Mutating an antibody Fv against a NifU domain protein

The target was the NIF system FeS cluster assembly NifU C-terminal domain-containing protein from Thermoplasmata.

Target sequence, possibly a single domain: MIKRIVEEFNKYRSPEAVTKLVSFDGNSIVVEFMGCFCHTCGVYDYVDDFRIMLEDAGIKTVVEKIKEVDNGLSAVFVVK

Starting Fv, numbered sequentially along each chain: VH: EVQLVESGGGLVQPGGSLRLSCAASEFTFSNYRTSWVRQAPGKGLEWVSVITRRGRTYYADSVKGRFTISRDNSKNTLYLQMNSLRAEDTGVYYCAREQKFYLAYWGQGTLVTVSS VL: DIQMTQSPSSLSASVGDRVTITCQASQDVSFFFNWYQQKPGKAPKLLIFDTSKLQTGVPSRFSASGSGTDFTFTISSLQPEDIATYYCHQLGLLRETFGQGTRLEIK

Predicted complex (target, then binder):
């Protein structure tokens, strides 16, 4: 399920934004958001897009943490 | 240079409505997350609302259901529609634009006074 | 929802003094954390972003650090133009939170 959402995100938003599933332990989903965030605009919007895509697939989450990584963001989604 | 100018503040009775506007120069609102932040007289900053680049809107609990943030891309203008105003809504209202992870650009504010 | 409490709420200090302001969050800060200066009658101005990074044009006497729930803002040598109220801020995905502010005056 999570890998399919990653693939769908990347299908429609690559190369502008590309996600990678880093880990999933049944409760916490760690996703890296990478790509051309050419400016500071829209960076949080891609994380919010992914949260909404999870919700649309029946997985309600809270974004627990966001941090900057090389050329992107790491976000932790916690299943409600 | 990037500039933000608020307008539309004034004196209004409790239960009344006002619409605030924020005009931008040197950038397009639809390309940035933008926020309203208010400050009651003698008090601190309080976040009110944000509109995202994709047009999603989020609100502080204190204004949810009463205030609506929006923008008109053809006029490059951000709005805050304030309904059912209360005395505690009195303050200076700033519009602010995000730069990545912080509010880098602020207007000078417009005063809203809710008083009978 | 996160609440942030600044200490002290106000202080007076002399030119040349080292000034320290703290911001304590009700839970771990998980988003980007910033510090703003607001001079009387003016809009807020960003000083420090992402915990400790100085915005372009901000004097090096300003610094900040922190993690978890505890954040510190420091002016190494107070100048007369530093009279202002200082705010901590978390920029979250769906909401933002400011501390209540610290009013700094010169003795």

All structures and binding effects described here came from computational prediction, and none was measured in a laboratory.

The first candidate carried light-chain L93->I and L94->H in CDR-L3. Computed binding went up from the starting design, making this the running best. I93 kept the leucine's contacts with target Y44, V47, D48 and V63 and added I66. L94 had only grazed target D48 and R51, whereas H94 lay against both and hydrogen-bonded to D48. A branched hydrocarbon plausibly suited the largely nonpolar patch, and a polar ring the charged pair.

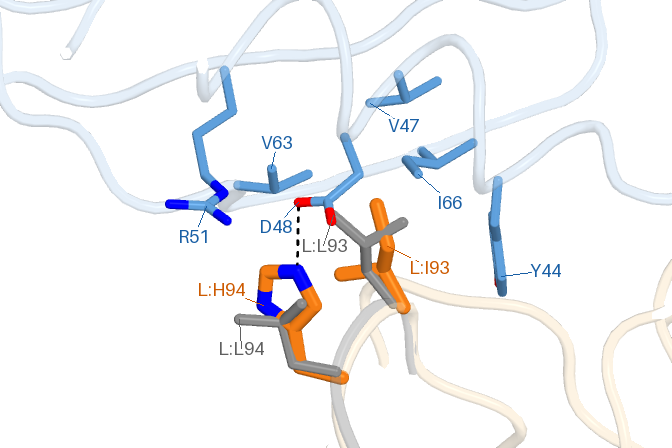
Light-chain L93->I and L94->H near target Y44, V47, D48, R51, V63 and I66, with old side chains gray, new ones orange and target residues blue. Each close-up shows one of several predicted models, with close polar atoms joined by dashes; the discussion ignores those that don't recur across predictions.

Light-chain G92->P, also in CDR-L3, was predicted to be severely damaging. The glycine had just brushed target Y44, and with proline the complex could not be modelled reliably. Proline's restricted backbone may have been incompatible with the loop's shape.

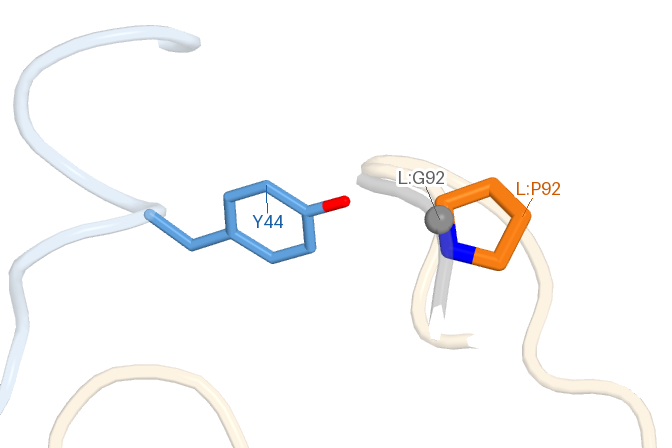
Light-chain G92->P beside target Y44.

The next candidate paired light-chain V29->I in CDR-L1 with the light-chain reversion I93->L, and computed binding went down. Neither residue at position 29 touched the target consistently. L93 held target Y44, D48 and V63 but lost V47 and I66, suggesting that isoleucine filled this patch better, although position 29 could have contributed indirectly.

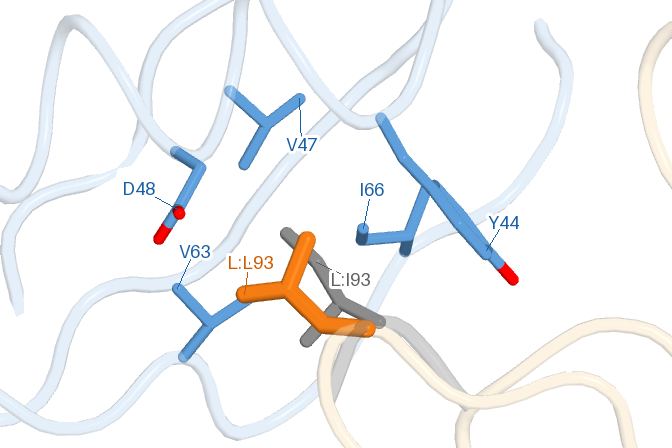
Light-chain I93->L with target Y44, V47, D48, V63 and I66.

Heavy-chain T52->D in CDR-H2 was predicted to be advantageous and joined the running best. Threonine had scarcely reached target D45. Aspartate rested against it, close to the negative charges of both target D45 and D48, which would ordinarily be unfavorable. However, heavy-chain R56 gained a hydrogen bond to the target D45 backbone, so the aspartate may have helped position the arginines around it.

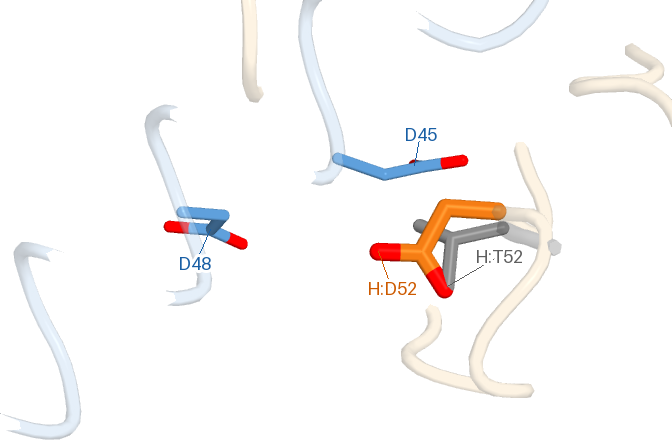
Heavy-chain T52->D near target D45 and D48.

With heavy-chain D52->T and light-chain E96->Q in CDR-L3, computed binding fell. Light-chain position 96 had no lasting target contact in either form. The restored threonine drew back from target D45, and heavy-chain R56 lost its backbone hydrogen bond there, consistent with an organizing role for the aspartate. Heavy-chain F101 also lost target Y44, and light-chain F31 lost target K65.

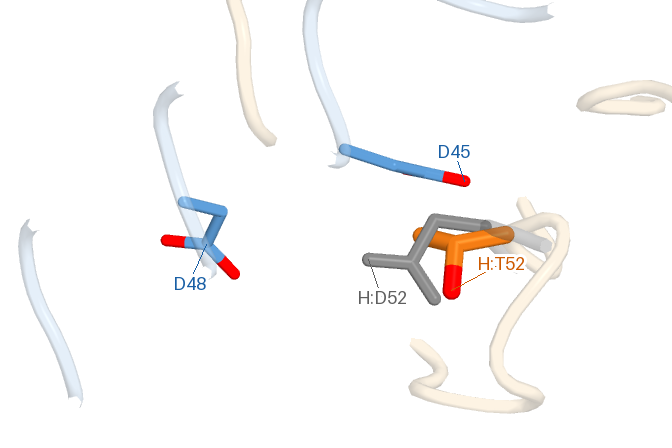
Heavy-chain D52->T near target D45 and D48.

Heavy-chain R53->K and R54->M in CDR-H2 sent computed binding sharply down. R53 had touched target G42 and formed a salt bridge with D45. Lysine kept a backbone hydrogen bond to target D45 but paired its charge with E16. M54 leaned on target Y46, escaping the like charge of target R13 but giving up a salt bridge to D49. Losing charge partners for two aspartates on the target helix probably outweighed the new contacts.

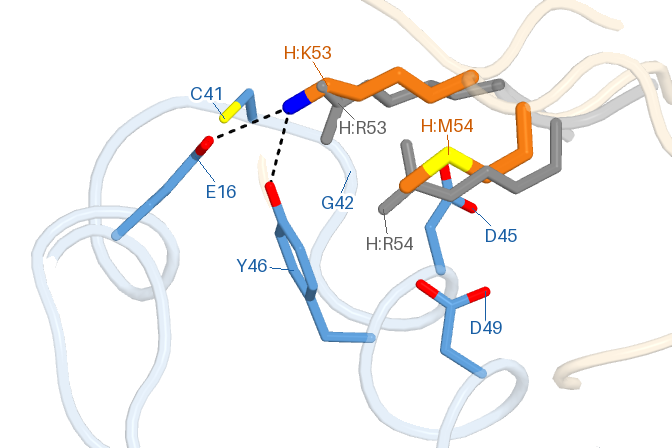
Heavy-chain R53->K and R54->M with target E16, G42, D45, Y46 and D49.

Heavy-chain Y32->T in CDR-H1 and R56->K in CDR-H2 were together predicted to be very damaging. T32 still touched target C41. R56 had formed salt bridges with target D48 and D49, touched I52 and bonded to the D45 backbone, and lysine sustained none of this. Positive charge apparently could not replace arginine's broad hydrogen-bonding group, though the loss of tyrosine may also have mattered.

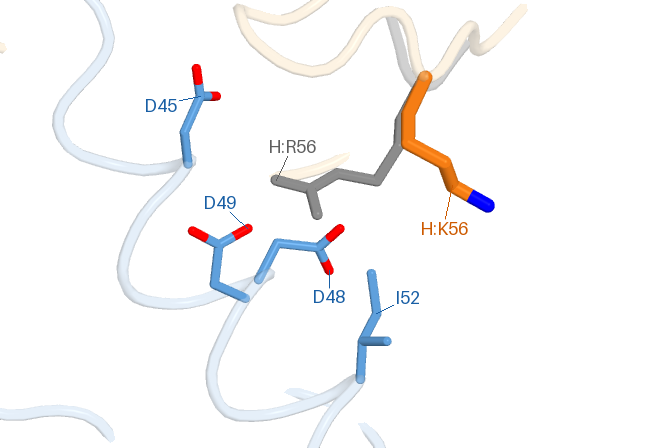
Heavy-chain R56->K with target D45, D48, D49 and I52.

Light-chain I93->V, tried alone, lowered computed binding. Valine retained target Y44 and D48 but no longer reached V47, V63 or I66. It branches like isoleucine but has one carbon fewer, so this hydrophobic patch seemed to need length as well as shape.

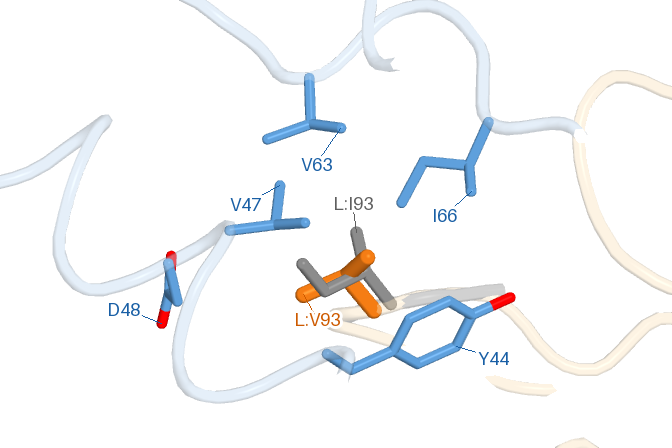
Light-chain I93->V with target Y44, V47, D48, V63 and I66.

Computed binding went down with light-chain H94->N. Asparagine kept neither the histidine's hydrogen bond to target D48 nor its contact with R51, and neighboring light-chain I93 lost target I66. Polarity alone appeared insufficient without the ring's reach.

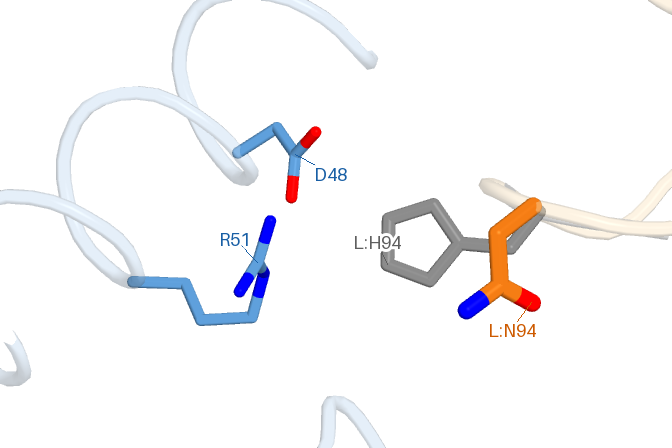
Light-chain H94->N beside target D48 and R51.

A candidate with heavy-chain R53->F and Y58->K, both in CDR-H2, was predicted to be highly damaging. It gave no dependable binding arrangement from which to read new contacts. The mutations removed the arginine's salt bridge to target D45 and the tyrosine's hydrogen bond to target D48, and either loss could have been responsible.

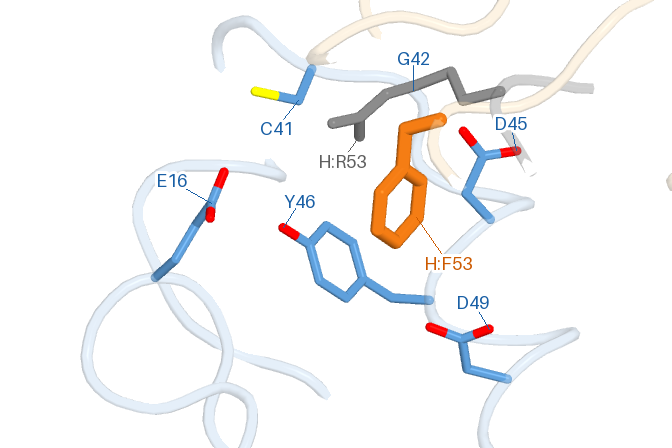
Heavy-chain R53->F with target E16, C41, G42, D45, Y46 and D49.

Light-chain F31->L in CDR-L1 came with light-chain D50->N in CDR-L2, and computed binding dropped steeply. F31 had covered target V63, K65 and I66, while D50 had sat near the like charge of target E68. The mutant could not be placed with confidence. Any relief of repulsion may have been too small to offset losing the aromatic ring along the target strand.

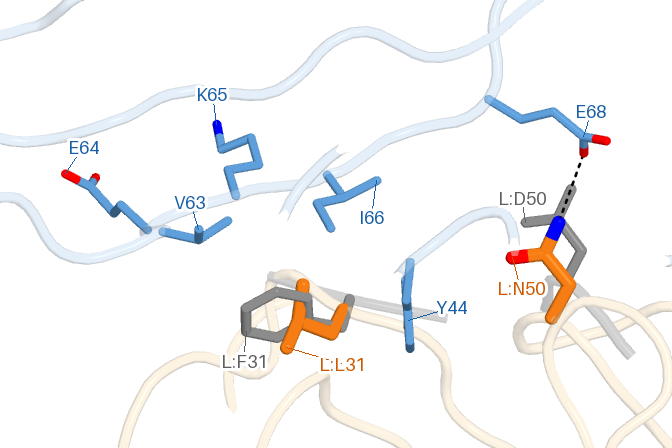
Light-chain F31->L and D50->N near target V63, K65, I66 and E68.

Heavy-chain D52->E with R53->K was predicted to be strongly damaging. E52 remained near target D45 and D48. K53 kept only the backbone hydrogen bond to target D45, and heavy-chain R33 in CDR-H1 also lost its salt bridge to that residue. Both mutations preserved charge, so the geometry of this charged cluster seemed to matter.

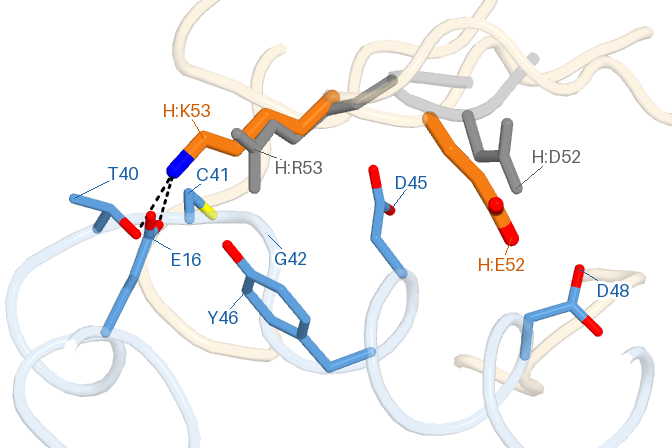
Heavy-chain D52->E and R53->K around target G42, D45 and D48.

Light-chain S30->N in CDR-L1 and L91->M in CDR-L3 raised computed binding, and both entered the running best. N30 kept the serine's contact with target K65 and its backbone pairing with I66, and added a hydrogen bond to the E64 backbone. M91 preserved a backbone hydrogen bond to target Y44 but lost the leucine's packing there, while heavy-chain R33 lost its hold on target D45. The added bond to the strand was a plausible source of the gain, but neither mutation was tried alone.

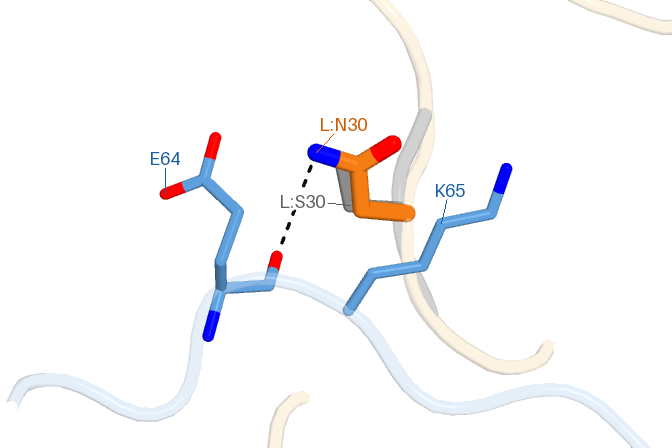
Light-chain S30->N beside target E64 and K65.

Light-chain F32->P in CDR-L1 with light-chain D50->L was predicted to be advantageous, and this candidate became the running best. F32 had touched target Y44, K67 and E68, whereas proline sat against Y44 and I66. L50 rested on target E68, replacing a likely repulsion with neutral contact. Light-chain M91 also closed onto target Y44, and heavy-chain R33 onto target D45. The pair may have let the interface settle more snugly.

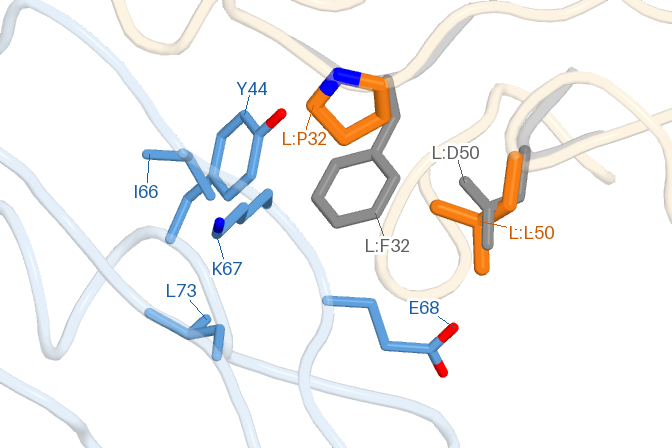
Light-chain F32->P and D50->L with target Y44, I66, K67, E68 and L73.

Heavy-chain Y32->E plus light-chain F31->K brought computed binding far down. E32 kept target C41 but lost T40. F31 had spanned target V63 through I66, whereas lysine offered only a hydrogen bond to the V63 backbone, and light-chain N30 lost its bond to target E64. Charged side chains appeared to cover these surfaces less well than the aromatic rings.

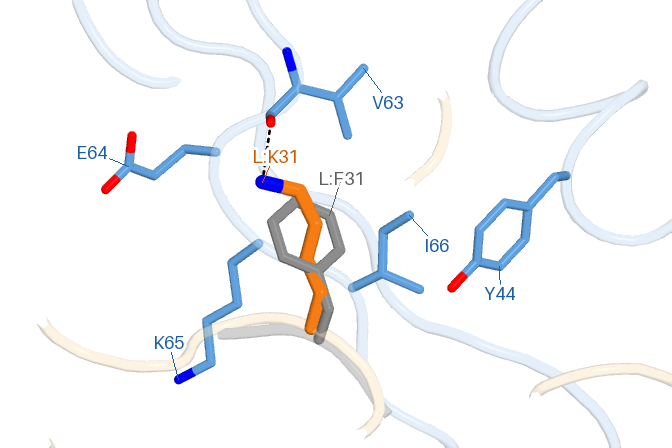
Light-chain F31->K with target Y44, V63, E64, K65 and I66.

Heavy-chain Q99->D in CDR-H3 and light-chain N30->K were predicted to be tolerated, with computed binding about level, so the running best was retained. Q99 had skimmed target H39 and T40, and D99 skimmed only T40. K30 kept the backbone pairing with target I66 and exchanged the hydrogen bond to E64 for a salt bridge, possibly an even trade.

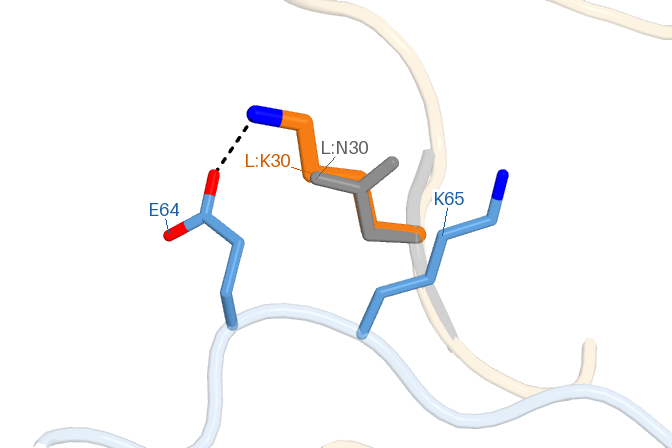
Light-chain N30->K beside target E64 and K65.

Heavy-chain Y58->D and F101->L, the latter in CDR-H3, reduced computed binding greatly. Y58 had hydrogen-bonded to target D48 and R51, but the short aspartate found no stable partner. F101 had touched target V43, Y44, E68 and L73, and leucine reached only Y44. Both replacements were probably too small for their sites, though their shares of the loss were not separated.

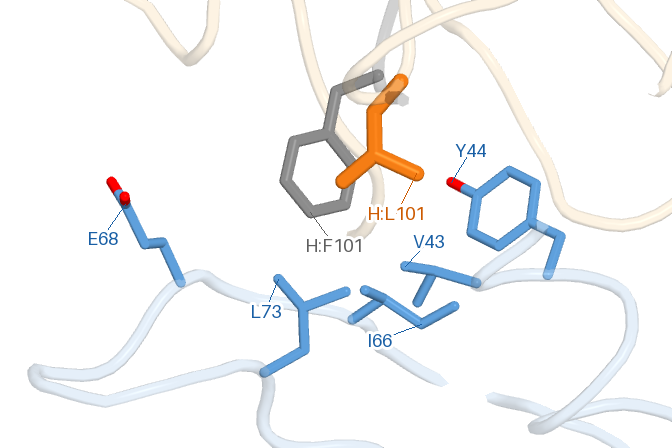
Heavy-chain F101->L with target V43, Y44, I66, E68 and L73.

Heavy-chain Q99->Y with light-chain M91->W was predicted to be severely damaging. Y99 gained target C41, and W91 lay against target Y44 and I66. However, the methionine's backbone hydrogen bond to target Y44 disappeared, and heavy-chain R33 lost target Y44 and D45. The added bulk may have displaced interactions worth more than those it created.

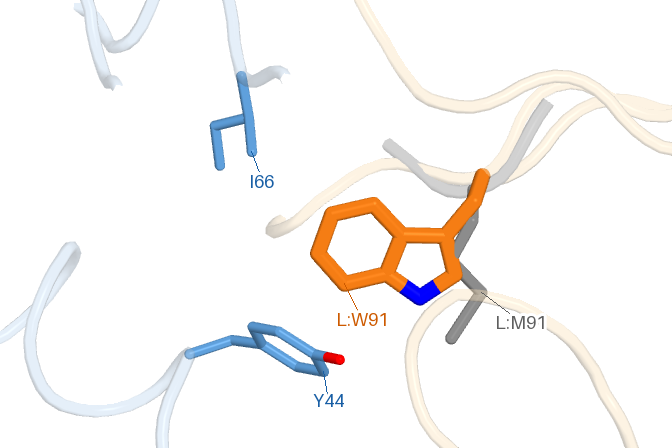
Light-chain M91->W beside target Y44 and I66.

The best design overall carried heavy-chain T52->D and light-chain S30->N, F32->P, D50->L, L91->M, L93->I and L94->H. Its computed binding was far above that of the starting design, and its interface was predicted with confidence.

Final sequence: VH: EVQLVESGGGLVQPGGSLRLSCAASEFTFSNYRTSWVRQAPGKGLEWVSVIDRRGRTYYADSVKGRFTISRDNSKNTLYLQMNSLRAEDTGVYYCAREQKFYLAYWGQGTLVTVSS VL: DIQMTQSPSSLSASVGDRVTITCQASQDVNFPFNWYQQKPGKAPKLLIFLTSKLQTGVPSRFSASGSGTDFTFTISSLQPEDIATYYCHQMGIHRETFGQGTRLEIK

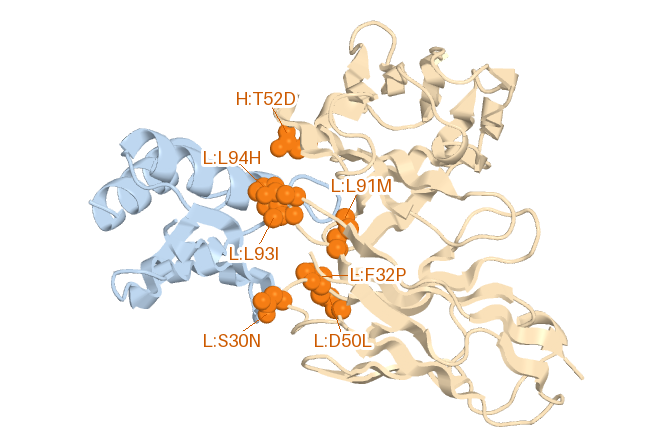
The whole final complex, with the target pale blue, the binder pale orange and side chains that differ from the start as orange spheres.

Against target D45, D48 and D49, the predictions favored arginines at heavy-chain 53, 54 and 56, supported by aspartate at 52, with hydrogen bonds from heavy-chain Y58 and light-chain H94. Around target Y44 and the nearby strands, they favored aromatic rings at heavy-chain 101 and light-chain 31, and isoleucine at light-chain 93. The light chain also did well with proline at 32 paired with leucine at 50, methionine at 91, and asparagine or lysine at 30 reaching target E64.

Many of these preferences came from paired mutations, and the most direct support was for heavy-chain D52 and light-chain I93, H94 and G92. The predictions argued against lysine in place of the CDR-H2 arginines, smaller or charged replacements for the aromatic rings at heavy-chain 32, 58 and 101 and light-chain 31, shorter side chains at light-chain 93 and 94, proline at light-chain 92, and added bulk at heavy-chain 99 and light-chain 91 together.